Designing a minibinder against a Pelotomaculum Kef-type potassium transport protein

The surface this binder covers is a largely hydrophobic patch where a helix lies beside beta strands, with charged and polar side chains around its rim. It belongs to the predicted NAD-binding component of a Kef-type K+ transport system from Pelotomaculum, and the sequence shown may be one domain of that protein.

Target sequence: MALVSLKPASVAFVQTLIEERDINLNLEELSLSEKSPIVGKELRESRIREKFGVLVLAIKRGEESIINPEPVEKLMAGDLLIVCGTAENLTSLEKVAAGE

Starting binder, 93 residues: GVEELIEELDEIIKNFDGSPSDINDFLIEVAKKVYDSLDDPEEVEEVKEKIIPKFIDYLKDNLGFSDEELEEVKNELEFMFRIAKDIIEAENS

Computed backbone of the complex, before any changes:
């Protein structure tokens, strides 16, 4: 029985804080282009948190959702990153994700 | 402080009745309480270390959650505490 598989509580928690606490954060999905310099790196090697100030909450890969991905999780082209950060920081990360 | 928050969380845990549709809402309620109650990210870590084992034991002992279900709940709650800690750290910067 998949008691916690319906909707990740972690994503809902972040949404609640954004909506109810007027926190200056956005929740977005970012697609990884095959041209992105972070494709092929482990999450820890991408330095998304350290360089952009962005939290990675989940990775959508086909039909699979990887909640709270491990630091060693390898980023692949076509991954959808579920991320949280300021609008400015997300815009910067989006350019890297697109390979720009 | 931390001791008062832990007492409040203990009470919330004891009142959880185990409906499967309620588990995610309950986890969110706990995480929101922690975020709202603490200004120090290290206090979030202290509460995490004390509360998660209590909640896991409660689910196992009183509501019969399987080991797989317990691991999923533990991972979700730990992640939400980490998110709260990170946001509090950013707000303090």

Every structure and binding effect described here is computed, not measured.

The binder uses its second and fourth helices. Its Ile28, Ala31, Met80, Ile83 and Ala84 gather around target Phe13, while its Tyr35 lies against target Leu17 and Ile23. At the rim, binder Asp36 forms a salt bridge with target Arg21, and binder Asp86 and Glu89 pair with target Arg49. Each mutant is made from the running best, initially this starting design, and compared with it.

1. Leu27Met/Ile28Phe is predicted to be very harmful. Binder Ile28 rests on target Ala9, Ala12 and Phe13, whereas the phenylalanine leaves both alanines and lies against Phe13 and Thr16. The new methionine only grazes target Ala9. A large ring may fit this closely packed stretch poorly, although either edit could be responsible.

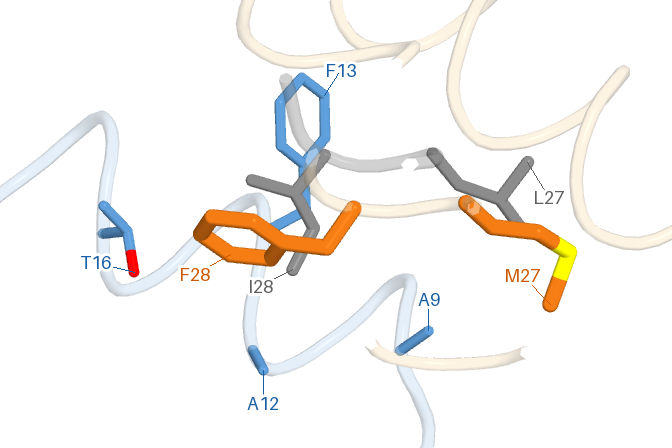
Ile28Phe and Leu27Met, with old side chains gray, new ones orange, and target Ala9, Ala12, Phe13 and Thr16 blue. Here and below, any dashes link polar atoms that lie close in one sampled model; the text goes by what most predictions agree on, which may be fewer bonds.

2. Phe65Met/Glu69Lys/Phe79Tyr comes out behind in the prediction. Binder Tyr79 keeps the old ring's contacts with target Ser10, Leu57 and Asn68, reaches Ile67, and hydrogen bonds to the backbone of Val56 and Leu57. These gains do not explain the result. Binder positions 65 and 69 lie off the interface, so the cost may arise within the binder's own fold.

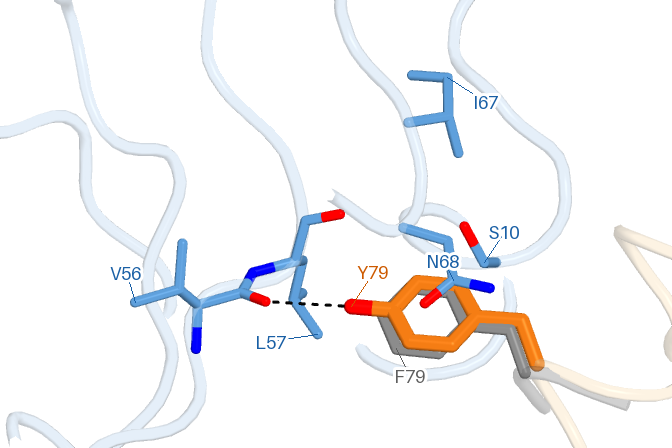
Phe79Tyr beside target Ser10, Val56, Leu57, Ile67 and Asn68.

3. Lys32Leu/Met80Ile is computed to be favorable and becomes the running best. Binder Leu32 still covers target Phe13 and Thr16, giving up the lysine's salt bridge with Glu20 but also removing a positive charge near Arg21. Binder Ile80 keeps the methionine's contacts with target Ala9, Ser10 and Phe13. Less repulsion and more rigid hydrophobic packing may both contribute.

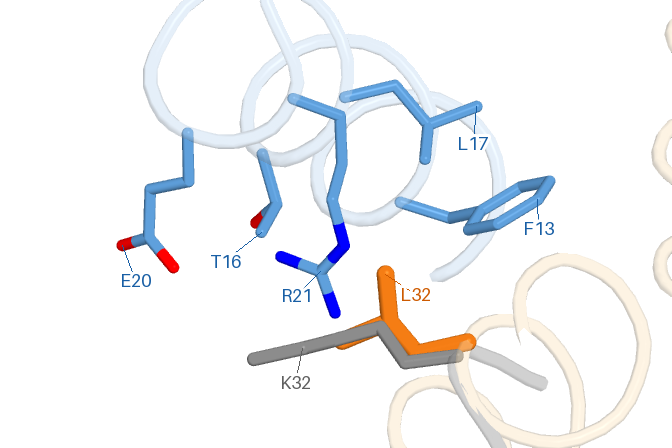
Lys32Leu near target Phe13, Thr16, Glu20 and Arg21.

4. Ala31Gly/Phe79Tyr is predicted to be harmful. Without its methyl group, binder position 31 hardly reaches target Phe13. The tyrosine gains a hydrogen bond to the backbone of target Val56 but stops packing against Leu57. Glycine could both leave a gap and weaken the helix, though its effect is not isolated.

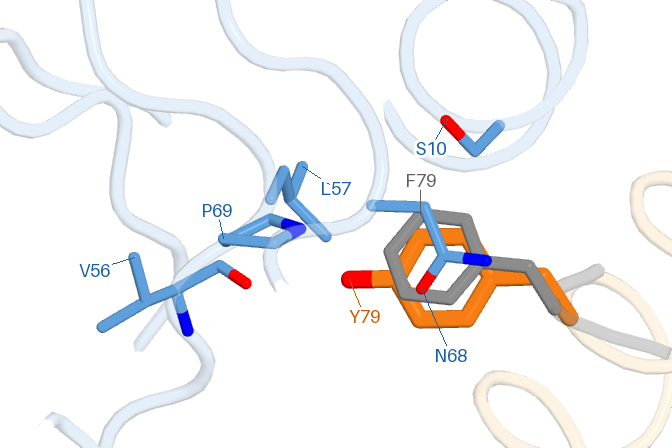
Phe79Tyr with target Ser10, Val56, Leu57 and Asn68.

5. Asn24Asp/Asp36Ile/Asn75Phe falls far behind in the prediction. In the running best, binder Asn24 hydrogen bonds to the backbone of target Lys7, binder Asp36 pairs with target Arg21, and binder Asn75 brushes target Asn68. The mutant cannot be placed reliably on the target, so its contacts are unknown. Isoleucine cannot form the salt bridge, which is one possible cost.

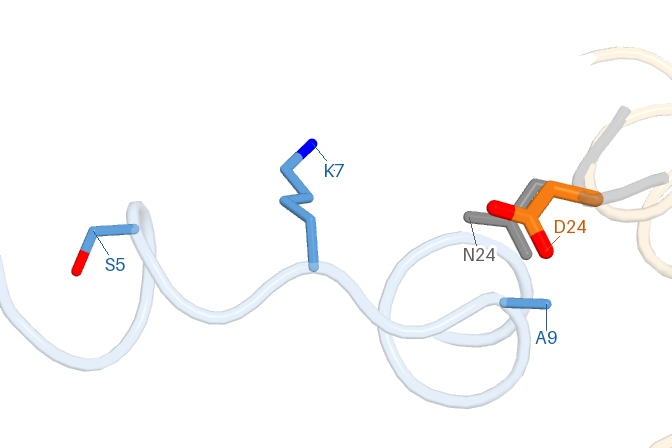
Asn24Asp near target Ser5, Lys7 and Ala9.

6. Phe79Tyr/Ala84Val/Ala90Ile comes out ahead in the prediction, and all three edits join the running best. Binder Tyr79 hydrogen bonds to the backbone of target Leu57, and binder Val84 offers target Phe13 more hydrophobic surface than alanine does. Binder position 90, previously out of contact, now lightly touches target Leu25, Arg49, Gly53 and Leu55. The same tyrosine appears in two losing mutants, so the accompanying edits seem to matter.

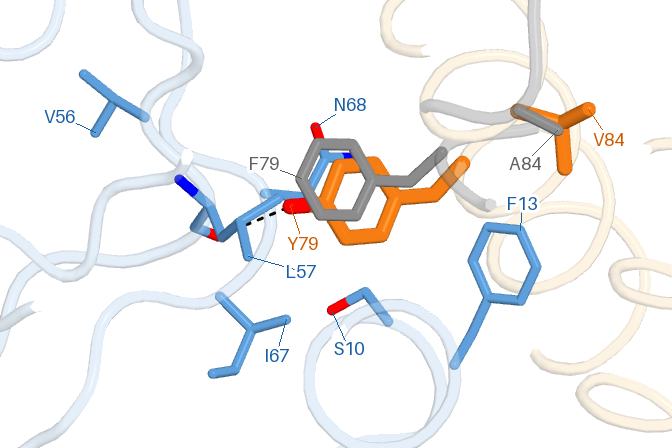
Phe79Tyr and Ala84Val with target Ser10, Phe13, Leu57 and Asn68.

7. Leu5Val/Asn24Asp is predicted to be harmless but offers no gain, so it is not kept. Binder position 5 is off the interface, and position 24 goes from skimming target Lys7 and Ala9 to skimming Ala9 alone. This suggests that the other two edits account for the large loss in mutant 5.

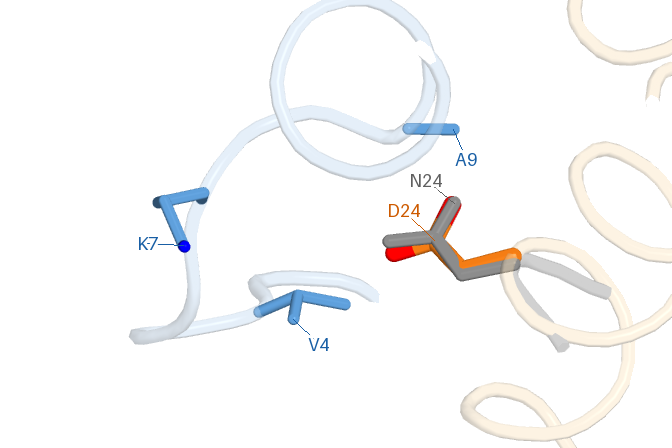
Asn24Asp beside target Val4, Lys7 and Ala9.

8. Tyr35Met/Arg82Thr/Glu91Met is computed to be strongly unfavorable. Binder Met35 keeps target Leu17 but trades Phe13 for Ile23. The threonine loses the arginine's hydrogen bond to target Asn68, and binder Met91 makes no lasting contact. The whole binder shifts, drawing its Leu27 and Ile28 away from target Ala9, perhaps because the ring at position 35 helps seat the helix.

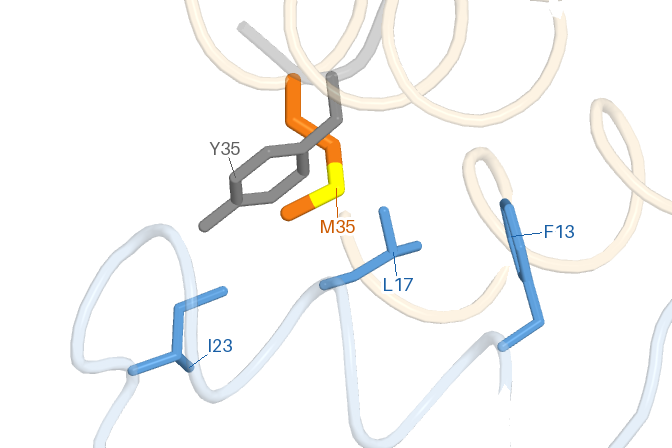
Tyr35Met with target Phe13, Leu17 and Ile23.

9. With Asp36Gly/Tyr79Phe/Val84Leu, the design comes out far behind in the prediction. It loses both the salt bridge to target Arg21 and the hydrogen bond to the backbone of target Leu57. Binder Leu84 still meets target Phe13, but binder Ile87 no longer does. Lost polar contacts, a more flexible helix and crowding by leucine are all plausible causes.

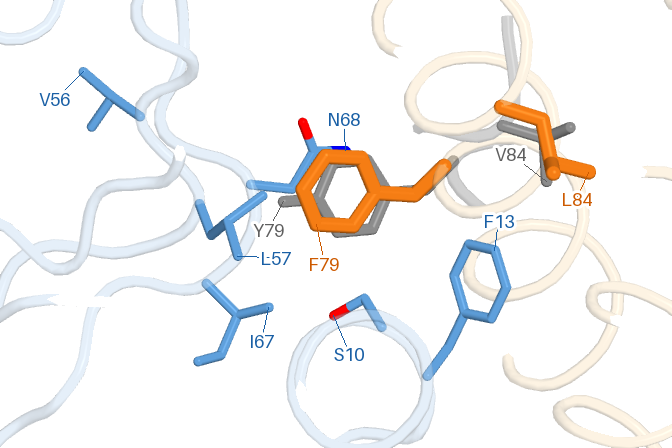
Tyr79Phe and Val84Leu near target Ser10, Phe13, Leu57 and Asn68.

10. Arg82His/Asp86Asn/Glu89Gln is computed to be about neutral, and the running best stands. Both salt bridges to target Arg49 disappear, as does the hydrogen bond to target Asn68. Binder Asn86, however, hydrogen bonds to that arginine and stays against target Leu55, while binder Tyr79 adds a bond to the backbone of target Val56. A neutral polar partner appears sufficient on this rim.

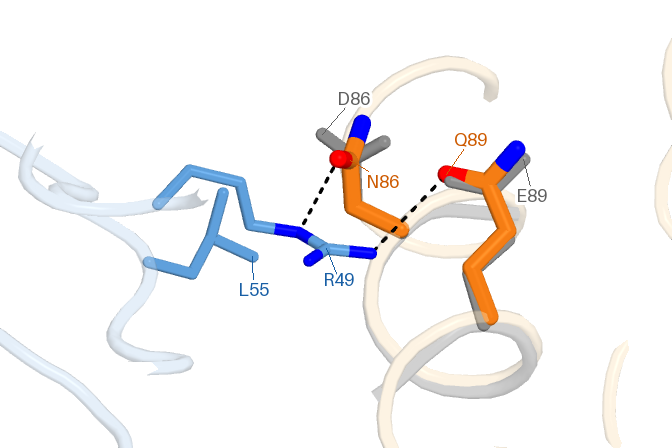
Asp86Asn and Glu89Gln beside target Arg49 and Leu55.

11. Ile83Met/Asp86Phe is predicted to be harmful. The methionine keeps target Phe13, Leu55 and Leu57 and adds Ser10. The phenylalanine spreads over target Arg49, Gly53, Val54 and Leu55 but cannot replace the aspartate's salt bridge. Wider contact may not repay the loss of a polar partner or of isoleucine's compact, branched shape.

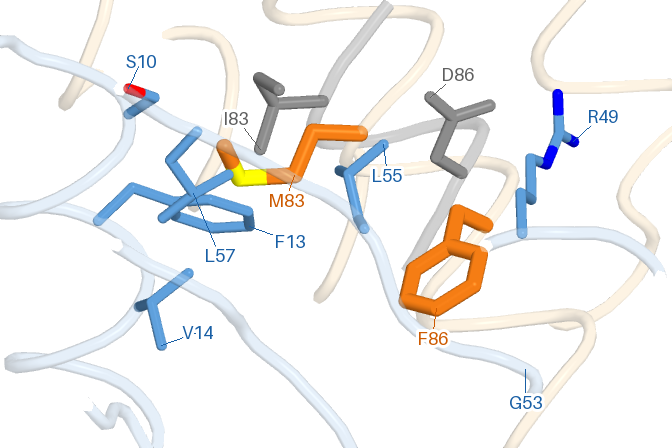
Ile83Met and Asp86Phe with target Phe13, Arg49, Leu55 and Leu57.

12. Asn24Asp/Glu78Ala comes out level in the prediction and is not carried forward. Binder Asp24 again only grazes target Ala9, and position 78 has no stable target contact with either side chain. As in mutant 7, modest edits at the periphery seem to matter little.

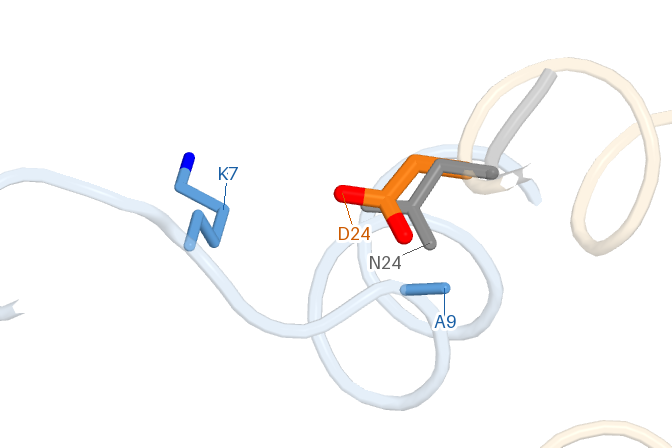
Asn24Asp next to target Lys7 and Ala9.

13. Asp36Tyr/Ile83Leu/Glu89Asn is computed to be unfavorable. The tyrosine exchanges a salt bridge with target Arg21 for packing against Leu17, and the asparagine lets go of target Arg49. Binder Leu83 keeps target Phe13 and Leu57 but swaps Leu55 for Ser10. Hydrogen bonds from binder Tyr79 and Arg82 also vanish, so a changed shape at the centre may disturb neighbouring contacts.

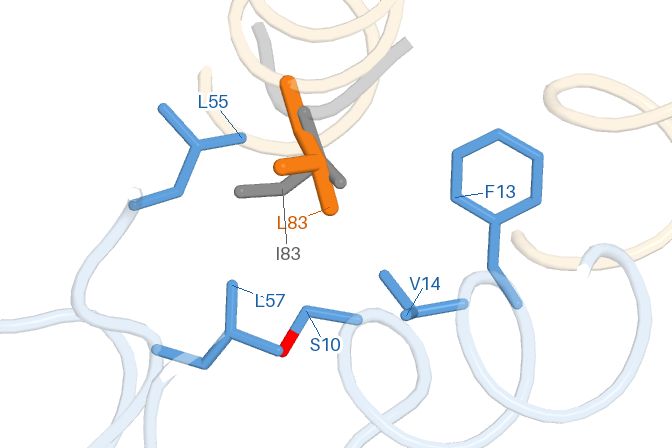
Ile83Leu among target Ser10, Phe13, Val14, Leu55 and Leu57.

14. Leu27Val/Tyr35Asp is predicted to be very harmful. The valine preserves contact with target Ala9. Binder Asp35 remains against target Phe13 and Leu17 and even gains a salt bridge with Arg21, while binder Ile87 loses both of those hydrophobic partners. Placing a carboxylate where an aromatic ring covers nonpolar surface probably costs more than the ion pair returns.

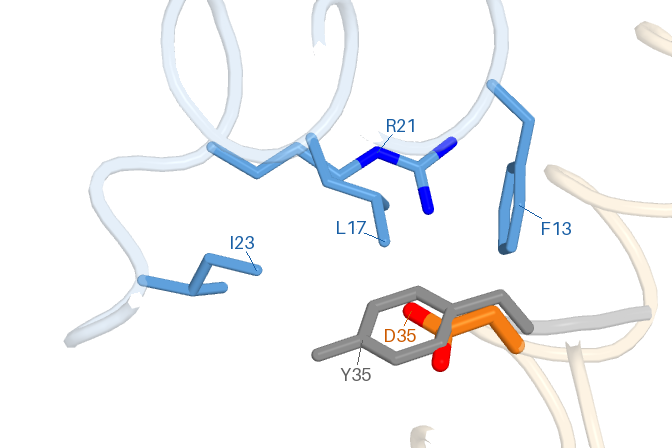
Tyr35Asp with target Phe13, Leu17, Arg21 and Ile23.

15. Asp36Lys/Glu89Thr/Glu91Arg trails the running best in the prediction. Reversing the charge at binder position 36 moves its salt bridge from target Arg21 to Glu20. The threonine loses target Arg49, and the new arginine settles against target Ile23. A lysine near target Arg21 may be unwelcome, although all three edits make the binder more positive.

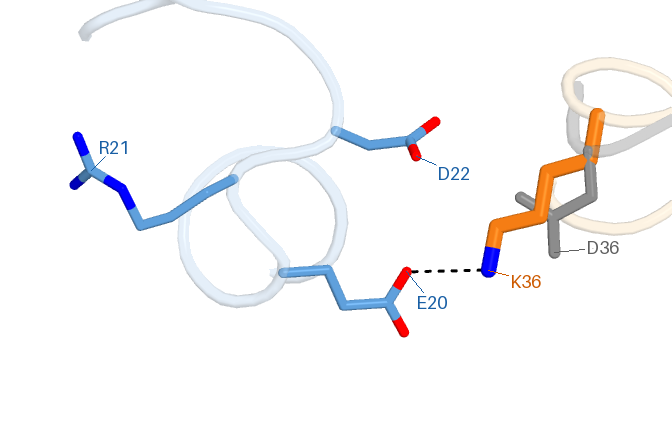
Asp36Lys near target Glu20, Arg21 and Asp22.

16. Ala31Trp/Arg82Ser/Glu89Asp is computed to be highly unfavorable. The tryptophan reaches target Ala9 as well as Phe13, but binder Leu27 and Ile28 lose their hold on the target's Ala9 and Ala12 patch. The serine drops the hydrogen bond to target Asn68, while the aspartate keeps the bridge to Arg49. The bulky indole probably wedges the helices apart.

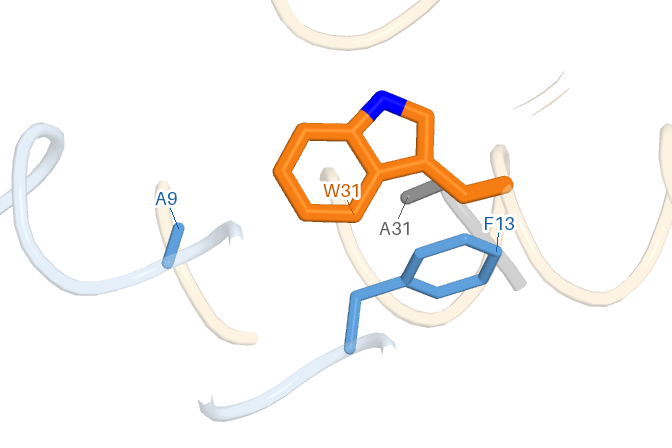
Ala31Trp beside target Ala9 and Phe13.

17. Tyr35Lys/Ile80Phe/Glu89Trp comes out far behind in the prediction. Binder Lys35 keeps target Leu17 but loses Phe13, which binder Phe80 now touches. The tryptophan lies against target Arg49 without a salt bridge. Binder Leu27 and Ile28 again leave the target alanines, which could reflect added bulk at position 80 or the missing ring at 35.

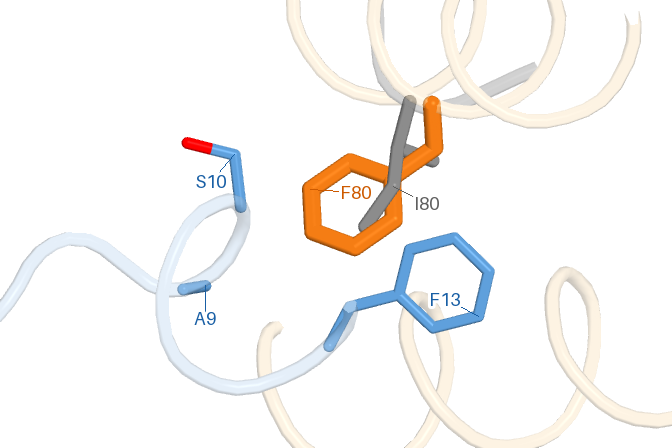
Ile80Phe with target Ala9, Ser10 and Phe13.

18. Glu89Asn/Glu91Leu is predicted to be harmless, leaving the running best unchanged. The asparagine gives up a salt bridge with target Arg49, and binder position 91 goes from brushing target Ile23 to packing against Leu25. Together with mutant 10, this suggests that the charge at position 89 is dispensable, though the leucine may compensate here.

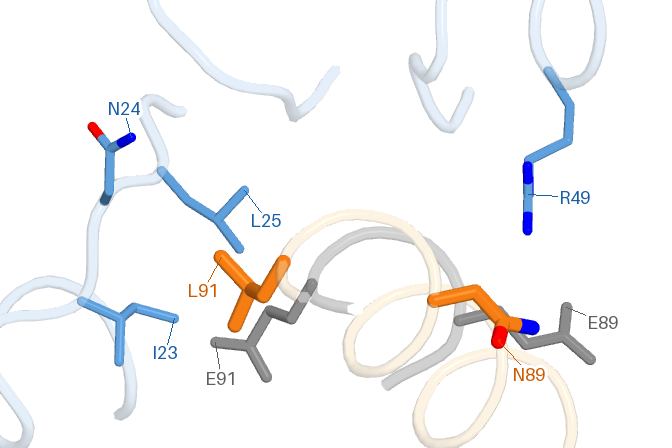
Glu91Leu and Glu89Asn near target Ile23, Leu25 and Arg49.

19. Ile87Trp/Glu89Tyr is computed to be strongly unfavorable. Binder Ile87 sits on target Phe13 and Leu17, whereas the tryptophan lies against Leu25 and Gly85. The tyrosine touches target Arg49 without pairing its charge. Since losing that bridge is tolerated elsewhere, the likelier cause is an indole too large for the isoleucine's place.

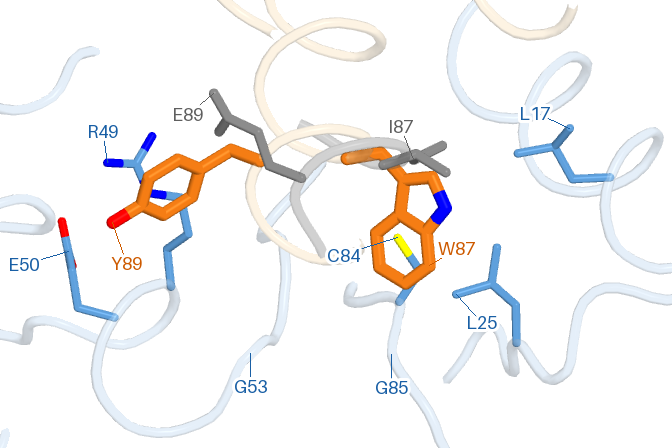
Ile87Trp and Glu89Tyr with target Leu17, Leu25, Arg49 and Gly85.

The best design overall is mutant 6, which carries Lys32Leu/Phe79Tyr/Met80Ile/Ala84Val/Ala90Ile relative to the start. It comes out ahead of the starting binder in the prediction, with a confidently modelled interface.

Final sequence: GVEELIEELDEIIKNFDGSPSDINDFLIEVALKVYDSLDDPEEVEEVKEKIIPKFIDYLKDNLGFSDEELEEVKNELEYIFRIVKDIIEIENS

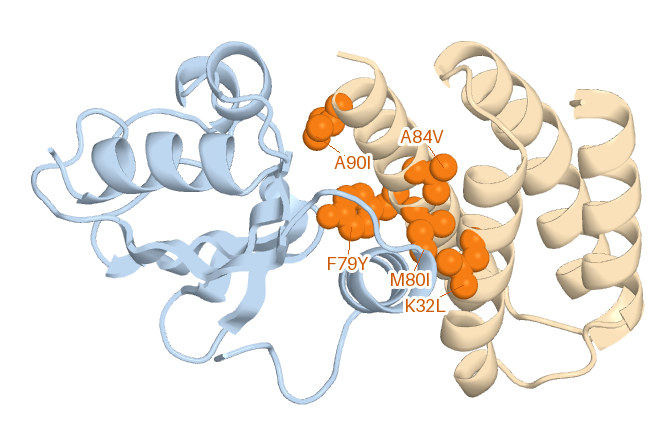
The final complex, with the target pale blue, the binder pale orange, and side chains that differ from the start as orange spheres.

The predictions favor a closely fitted hydrophobic surround for target Phe13 and its neighbours. On the binder's second helix, that means Leu27 and Ile28 over the target alanines, a small Ala31, an uncharged Leu32 and an aromatic Tyr35 reaching target Leu17. On the fourth helix, it means branched side chains: Ile80, Ile83, Val84 and Ile87. Because the edits come in groups, each individual preference is an inference.

At the rim, the predictions favor an acid at binder position 36 facing target Arg21, and a polar residue at 86 facing target Arg49. Binder Tyr79 can hydrogen bond to the target's strand backbone, though it comes out ahead only alongside Val84 and Ile90. Binder positions 24, 82, 89 and 91 tolerate some variation. The changes to avoid are those seen in the losing mutants: large rings at binder positions 28, 31, 80 and 87, glycine in the contacting helix, and replacement of Tyr35, Asp36 or Ile83.